The target is a metallophosphoesterase family protein from an unclassified Akkermansia, possibly just one domain of it, and the binder is a nanobody of 118 residues. Structures and outcomes alike are computed rather than measured, with each effect drawn from a comparison of modelled interfaces.

Target: MLIAAISDIHDHTVNLALILEEIRESNCSRIVCMGDICEPSTLHELIESTRGIPVDIAYGNNDEAYGLQMVASKAAHITLQGSVGKLTSDNFKLAFTHYPHHAGKLAASGMYDAVLYGHDHRAAVSRIGSCILANPGEVVGNRSGKSSYGILDTEAKTFTIHPLTFHP

Starting design: QVQLVESGGGLVQAGGSLRLSCAASRSISSLDSMGWYRQAPGKQRELVADIIGPDIKLYADSVKGRFTIARDNAKNTAYLQMNSLKPEDTAVYYCNASYYDHDDVDLWGQGTQVTVSS

In silico complex, binder last:
Amino acid sequence: MLIAAISDIHDHTVNLALILEEIRESNCSRIVCMGDICEPSTLHELIESTRGIPVDIAYGNNDEAYGLQMVASKAAHITLQGSVGKLTSDNFKLAFTHYPHHAGKLAASGMYDAVLYGHDHRAAVSRIGSCILANPGEVVGNRSGKSSYGILDTEAKTFTIHPLTFHP
Amino acid sequence: QVQLVESGGGLVQAGGSLRLSCAASRSISSLDSMGWYRQAPGKQRELVADIIGPDIKLYADSVKGRFTIARDNAKNTAYLQMNSLKPEDTAVYYCNASYYDHDDVDLWGQGTQVTVSS
């Protein structure tokens, strides 16, 4: 299974749209978002651009949960999972959360095959034991100078960072 | 300076129960983590149970189904309910807290002894 990962959108709907177009051209069956969307209108854009693909979301520190819940309640393919999200596919256990420190503790627990995070806007791939610990980078692109997303391959047990190669 | 104070340790017979408490001297955010580690003589310190942020609970395999961790945010206190205690649970139990936004700061209590007699 291929799972696309995005984080730290910060209302940059132009980069979001470009990333989602690349994700649509991939064979990803799911999308996970590690938060900092931030406005309900940005979540609306995410919803409209991801029809037919399940999207699971963990909250970031800049997300307004009530407003996001109101928008998400109108879309069957969106699941707001709260402070941590979890997915299991064919015995592959994925957790995703916004904060790097929480992700590190989850990865060190030995309970997951991968833990994805965001918050610090830095794309990174590492491992704690056999557990993948990764940040897809930021959609917004203004902290690191690059907009990126990630693809988790649950069969190969790999996480690959995909930078946008062109920004308008 | 935030201090963690453990209480509730002691001597108990196998099959018995104890409840550990860990109180923080200042407010700890609901996004921070609080948990318990233990160290038996001649062994490395190991995770027992942890609450990560508001609602993630982790347990070591050796204690699943016997131990329950809980947190009272209003009191800045974590609790560890230890049931069906075994002699191999004998250790010094340390409370730990970690800040969600400070990578290099962990807080540790001074430890409380738990001794389970056979």

Numbering runs sequentially along each chain, without an antibody scheme. The starting design sits against a helical stretch of the target and its neighbouring loops. In CDR1, Leu31 packs on the target's Tyr99 and Ser33 on its Lys105. In CDR2, Asp50 forms a salt bridge with that lysine, while Ile52, Ile56 and Leu58 cover the target's Val84, His102, Leu106 and Met111. CDR3 adds Tyr100, also against the target's Tyr99. This is our first incumbent, the best design so far.

## Design 1

Is D32L/D104F/D106E expected to keep, gain or lose binding?

Prediction: Likely to gain it.

None of the three aspartates makes steady contact. Now Leu32 packs on the target's Tyr99 and His102, Phe104 packs on its His101, and Glu106 hydrogen-bonds to that same histidine. Greasy side chains plausibly suit these rings, but the pose also shifts, so no single change earns the credit. This becomes the incumbent.

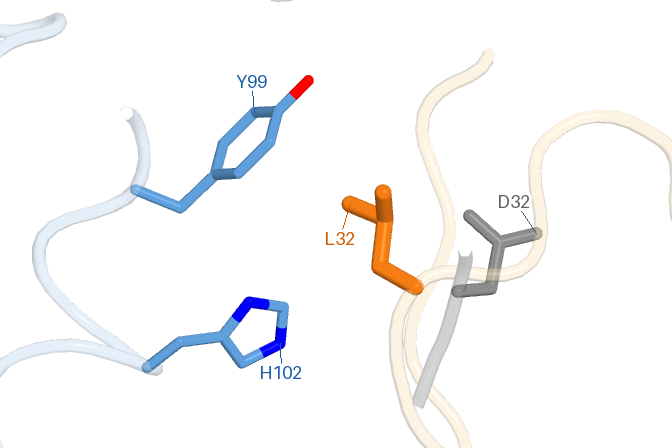
D32L near the target's Tyr99 and His102, with the old binder laid onto the new pose, the old side chain gray, the new orange and target residues blue. Each close-up shows one of several predicted models, with close polar atoms joined by dashes; a bond that most other predictions lack is treated as absent in the text.

## Design 2

Does I52Q/Y100N/F104Y do anything to binding?

Prediction: Not really; it is about neutral.

Gln52 gives up isoleucine's packing on the target's Lys105 but hydrogen-bonds to the backbone of its His102. Asn100, like tyrosine, contacts the target's Asn61, while Tyr104 trades the target's His101 for its Tyr99 and His102. Gains and losses may cancel. The incumbent stays.

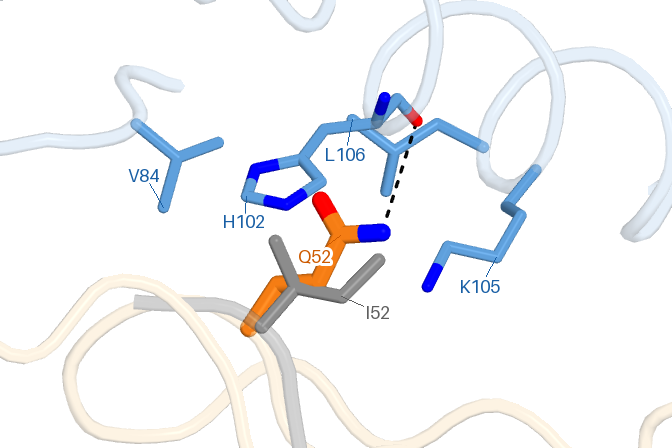
I52Q with the target's Val84, His102, Lys105 and Leu106.

## Design 3

Assume L32M/I56Y/F104T is introduced. Does binding drop?

Prediction: Yes, it drops.

Met32 and Tyr56 keep their predecessors' packing and add hydrogen bonds, to the target's His102 and Tyr112 respectively. Thr104 still reaches the target's His101. The binder's Ser33 loses its hold on the target's His102, but other contacts form, leaving no clear explanation.

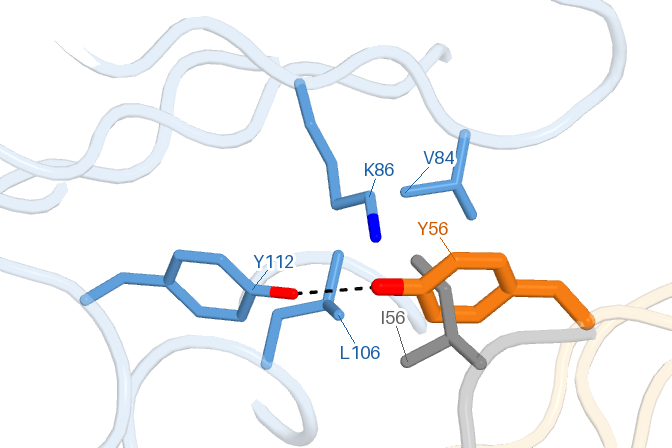
I56Y with the target's Val84, Lys86, Leu106 and Tyr112.

## Design 4

With D55L/I56K, is binding tightened or loosened?

Prediction: Greatly loosened, by the look of it.

Asp55 only grazes the target's Lys86, while Ile56 packs on its Val84, Lys86 and Leu106. The variant finds no reliable pose. Removing an acid and adding a lysine beside a target lysine could be repulsive.

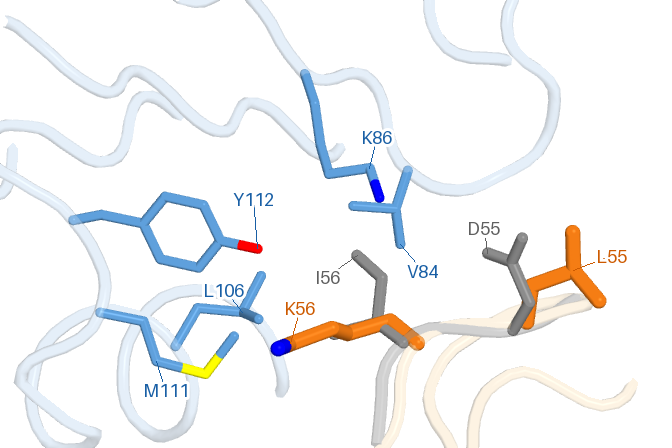
I56K and D55L laid onto the earlier pose, near the target's Val84, Lys86 and Leu106.

## Design 5

What is the call on S33T/I56F/Y100N: keep, cut or indifferent?

Prediction: Cut; binding worsens sharply.

In the incumbent, Ser33 hydrogen-bonds to the target's His102, Ile56 lies on its Val84 patch, and Tyr100 holds its Asn61. The variant cannot be placed with confidence. Asn100 is tolerated in design 2, so suspicion leans toward the extra bulk at 33 or 56.

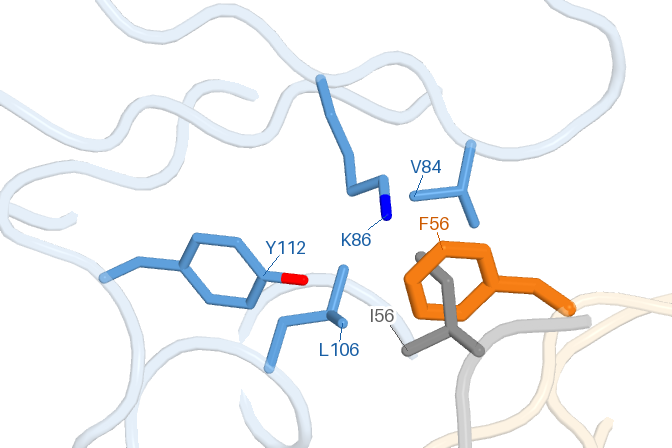
I56F with the target's Val84, Lys86, Leu106 and Tyr112.

## Design 6

How does I56T/L58I affect the favourability of binding?

Prediction: It goes up.

The smaller Thr56 keeps the target's Val84 and Lys86 but leaves its Leu106. Ile58 packs on the target's Lys105 and Leu106, as leucine does. The binder's Ile52 now reaches the target's Val84, suggesting that compact, branched side chains let CDR2 settle more snugly. Both changes enter the incumbent.

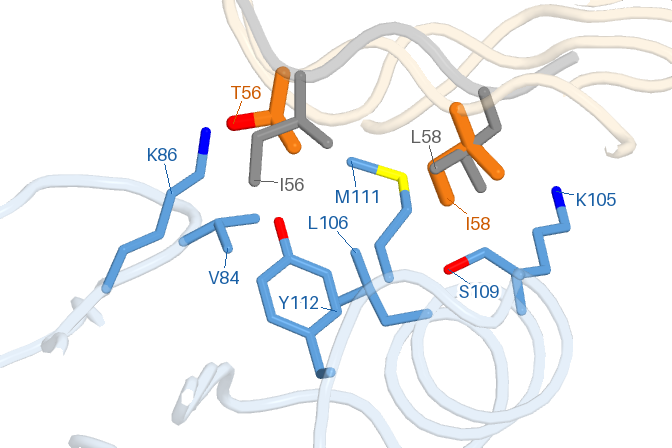
I56T and L58I near the target's Val84, Lys86, Lys105 and Leu106.

## Design 7

Should we expect L32P/Y100F to keep, gain or lose binding?

Prediction: Likely to lose it.

Pro32 scarcely meets the target's His102 and abandons its Tyr99, both of which leucine covers. Phe100 keeps tyrosine's packing and adds the target's His119, but without a hydroxyl it loses the hydrogen bond to the target's Asn61. Either loss could matter.

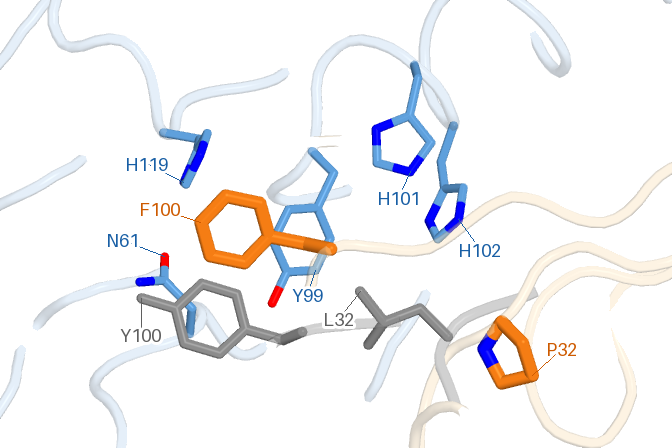
Y100F and L32P near the target's Asn61, Tyr99, His102 and His119.

## Design 8

Does D50L/F104K alter binding at all?

Prediction: Yes, it weakens it greatly.

No trustworthy pose emerges. Leucine cannot replace Asp50's salt bridge with the target's Lys105, and lysine lacks the ring that Phe104 lays against the target's Tyr99, His101 and His102. Two anchors probably go at once.

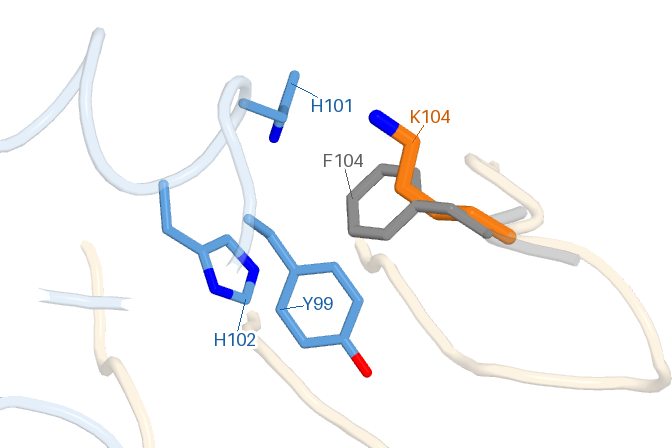
F104K laid onto the earlier pose, with the target's Tyr99, His101 and His102.

## Design 9

Suppose we make K57L/Y100I/F104W. Does binding fall?

Prediction: Yes, it falls.

Position 57 only brushes the target's Met111 either way. Ile100 keeps the target's Tyr99 but loses its Asn61, and the larger Trp104 misses its His102. Thinner CDR3 contact is the likely cost.

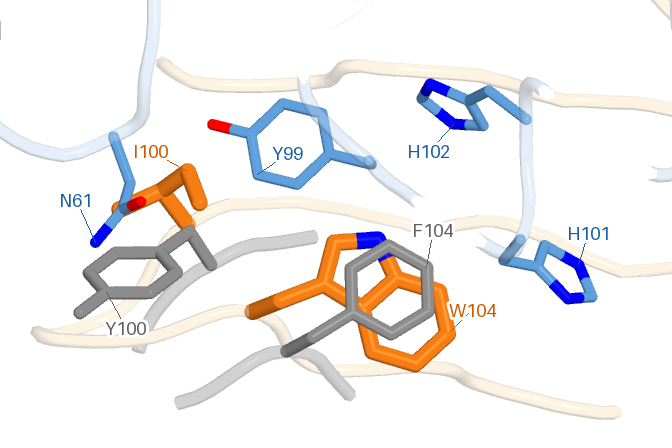
F104W and Y100I with the target's Asn61, Tyr99, His101 and His102.

## Design 10

Does S98I tighten or loosen binding?

Prediction: It appears to loosen it drastically.

Ser98 hydrogen-bonds to the target's His102, and with isoleucine there is no dependable pose. This lone change suggests that the histidine needs a polar partner here, or that a bulky branch does not fit.

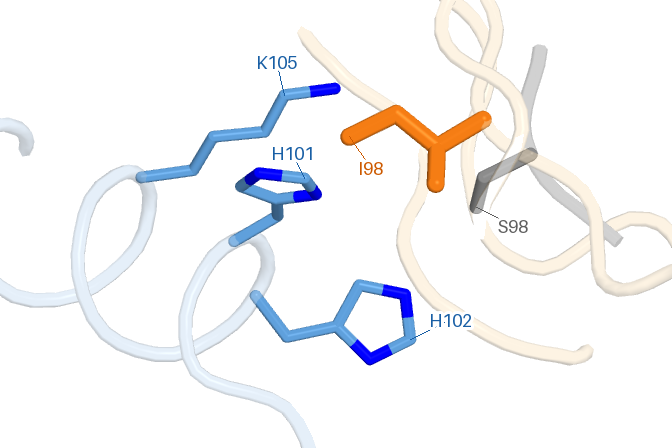
S98I with the target's His101, His102 and Lys105.

## Design 11

Keep, cut or indifferent on F104T/E106Q?

Prediction: Cut; binding is far worse.

Gln106 preserves glutamate's hydrogen bond to the target's His101, though not its charge. Thr104 hardly reaches the target's Tyr99, whereas phenylalanine spans three rings, and the binder's Ser98 loses its bond to the target's His102. The missing aromatic surface is the more visible suspect.

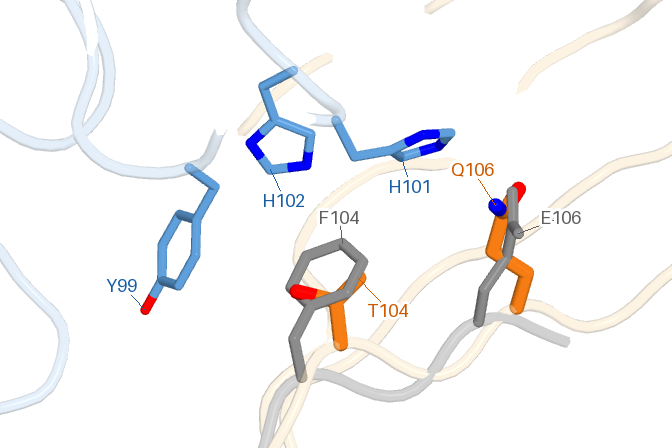
F104T and E106Q with the target's Tyr99, His101 and His102.

## Design 12

What happens to the favourability of binding with I52T/G53S?

Prediction: It goes down steeply.

Ile52 spans the target's Val84, His102 and Leu106, and Gly53 skims its Ser83. The variant has no convincing placement. Threonine may be too short to fill that space, or the loop may need glycine's flexibility.

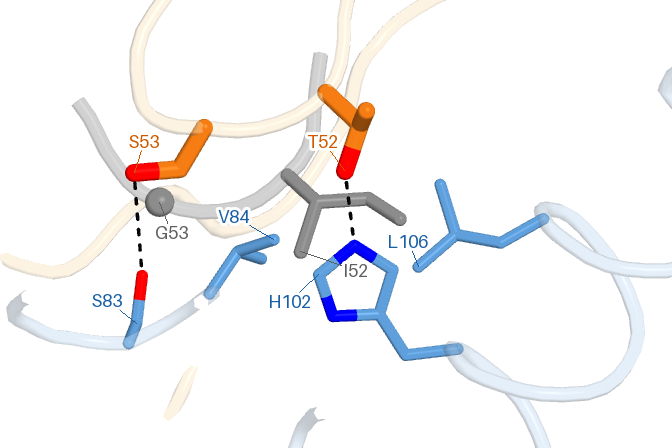
I52T and G53S with the target's Ser83, Val84, His102 and Leu106.

## Design 13

Is S98D likely to keep, gain or lose binding?

Prediction: Likely to gain a great deal.

Asp98 retains serine's hydrogen bond to the target's His102 and also packs against it. Nearby, the binder's Ser33 bonds to the target's Lys105, and Tyr100 reaches its His119. A carboxylate is a strong acceptor and plausibly suits this histidine- and lysine-bearing helix. This is the new incumbent.

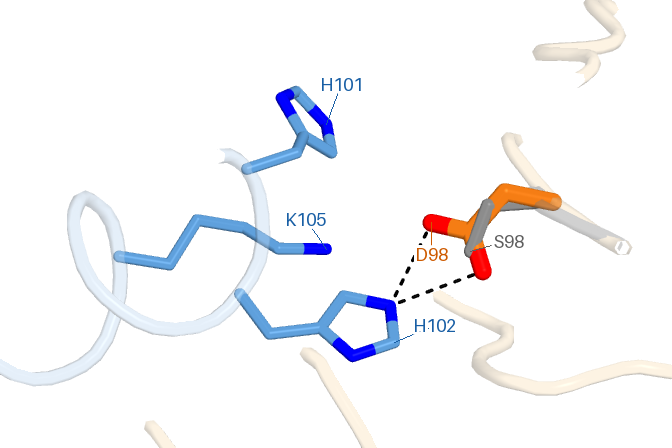
S98D with the target's His101, His102 and Lys105.

## Design 14

Does T56L/K57V/D98S make any difference to binding?

Prediction: Yes, it weakens it severely.

Leucine cannot make Thr56's hydrogen bond to the target's Lys86, position 57 is peripheral, and Ser98 undoes the previous gain. No reliable pose remains. Since earlier designs dock with serine at 98, the CDR2 changes probably contribute.

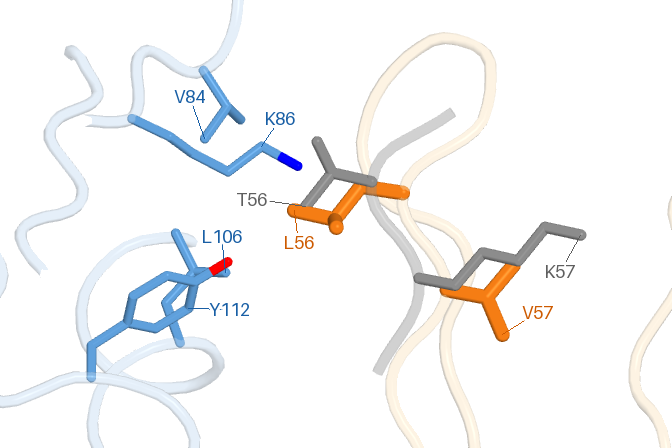
T56L and K57V with the target's Val84, Lys86, Leu106 and Tyr112.

## Design 15

If Y100R is introduced, does binding drop?

Prediction: Yes, and by a wide margin.

Arg100 still contacts the target's Asn61, bonding to its backbone, but loses tyrosine's packing on the target's Tyr99 and His119. As the only change, it suggests that a flexible cation is a poor substitute for the ring.

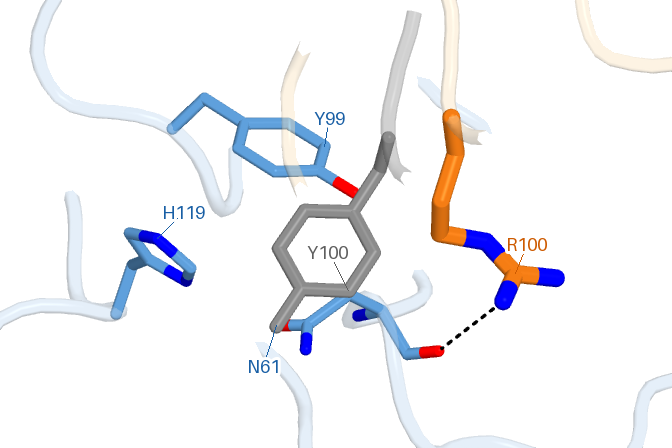
Y100R with the target's Asn61, Tyr99 and His119.

## Design 16

With D50L/I58V, is binding tighter or looser?

Prediction: Looser, it seems.

Leu50 forfeits the salt bridge and hardly touches the target's Lys105. The shorter Val58 also leaves that lysine, keeping only the target's Leu106. The pose shifts, and the binder's Thr56 loses the target's Lys86. Releasing Lys105 plausibly unsettles CDR2.

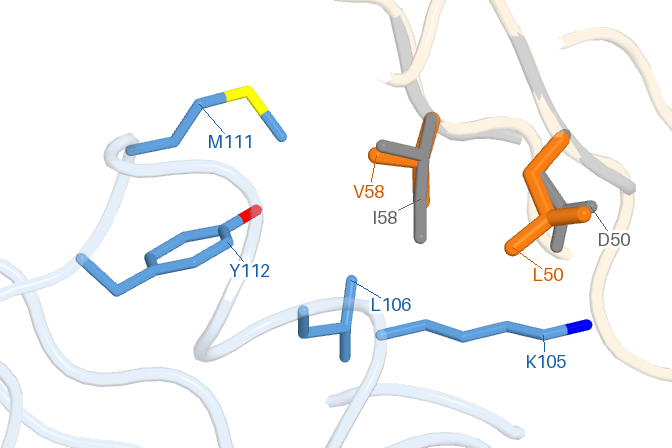
I58V and D50L, with the old binder laid onto the new pose, near the target's Lys105 and Leu106.

## Design 17

And the call on L32D/P54E/I58L?

Prediction: Cut; binding worsens.

Asp32 only grazes the target's Tyr99 and His102, where leucine packs. Glu54 loses proline's faint touch on the target's Ser83, while Leu58 keeps isoleucine's contacts and adds the target's Ser109. Lost packing at 32 is a reasonable, though unproven, cause.

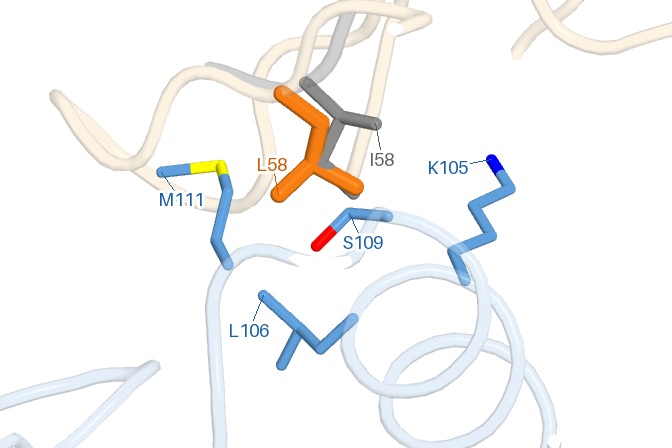
I58L with the target's Lys105, Leu106, Ser109 and Met111.

## What the target wants

The best is design 13, carrying D32L/I56T/L58I/S98D/D104F/D106E. It is predicted to bind far better than the start, with a confidently modelled interface.

Final design: QVQLVESGGGLVQAGGSLRLSCAASRSISSLLSMGWYRQAPGKQRELVADIIGPDTKIYADSVKGRFTIARDNAKNTAYLQMNSLKPEDTAVYYCNADYYDHDFVELWGQGTQVTVSS

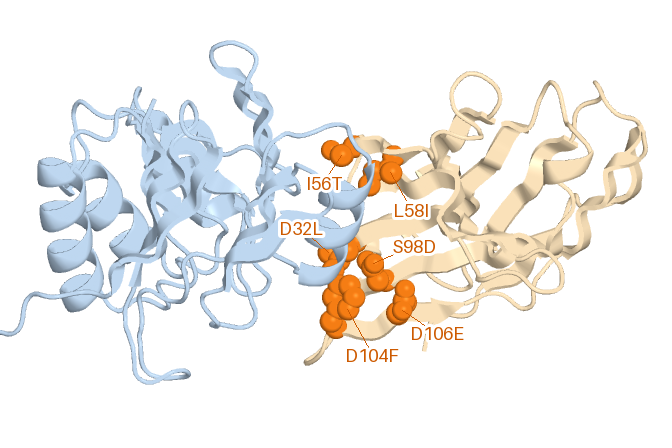
The final complex, target pale blue and binder pale orange, with side chains that differ from the start as orange spheres.

The predictions favor acidic partners for the target's helix: the binder's Asp98 at His102, Asp50 at Lys105 and Glu106 at His101. Around the target's Tyr99, they favor packing by Leu32, Phe104 and Tyr100, the last also bonding to the target's Asn61. Across the target's Val84, Lys86 and Leu106, they favor branched Ile52, Thr56 and Ile58.

They disfavor isoleucine at 98 and arginine at 100, both tested alone. On weaker evidence from combined changes, they also argue against removing the acid at 50, losing the ring at 104, placing proline or aspartate at 32, and putting bulk or positive charge at 56.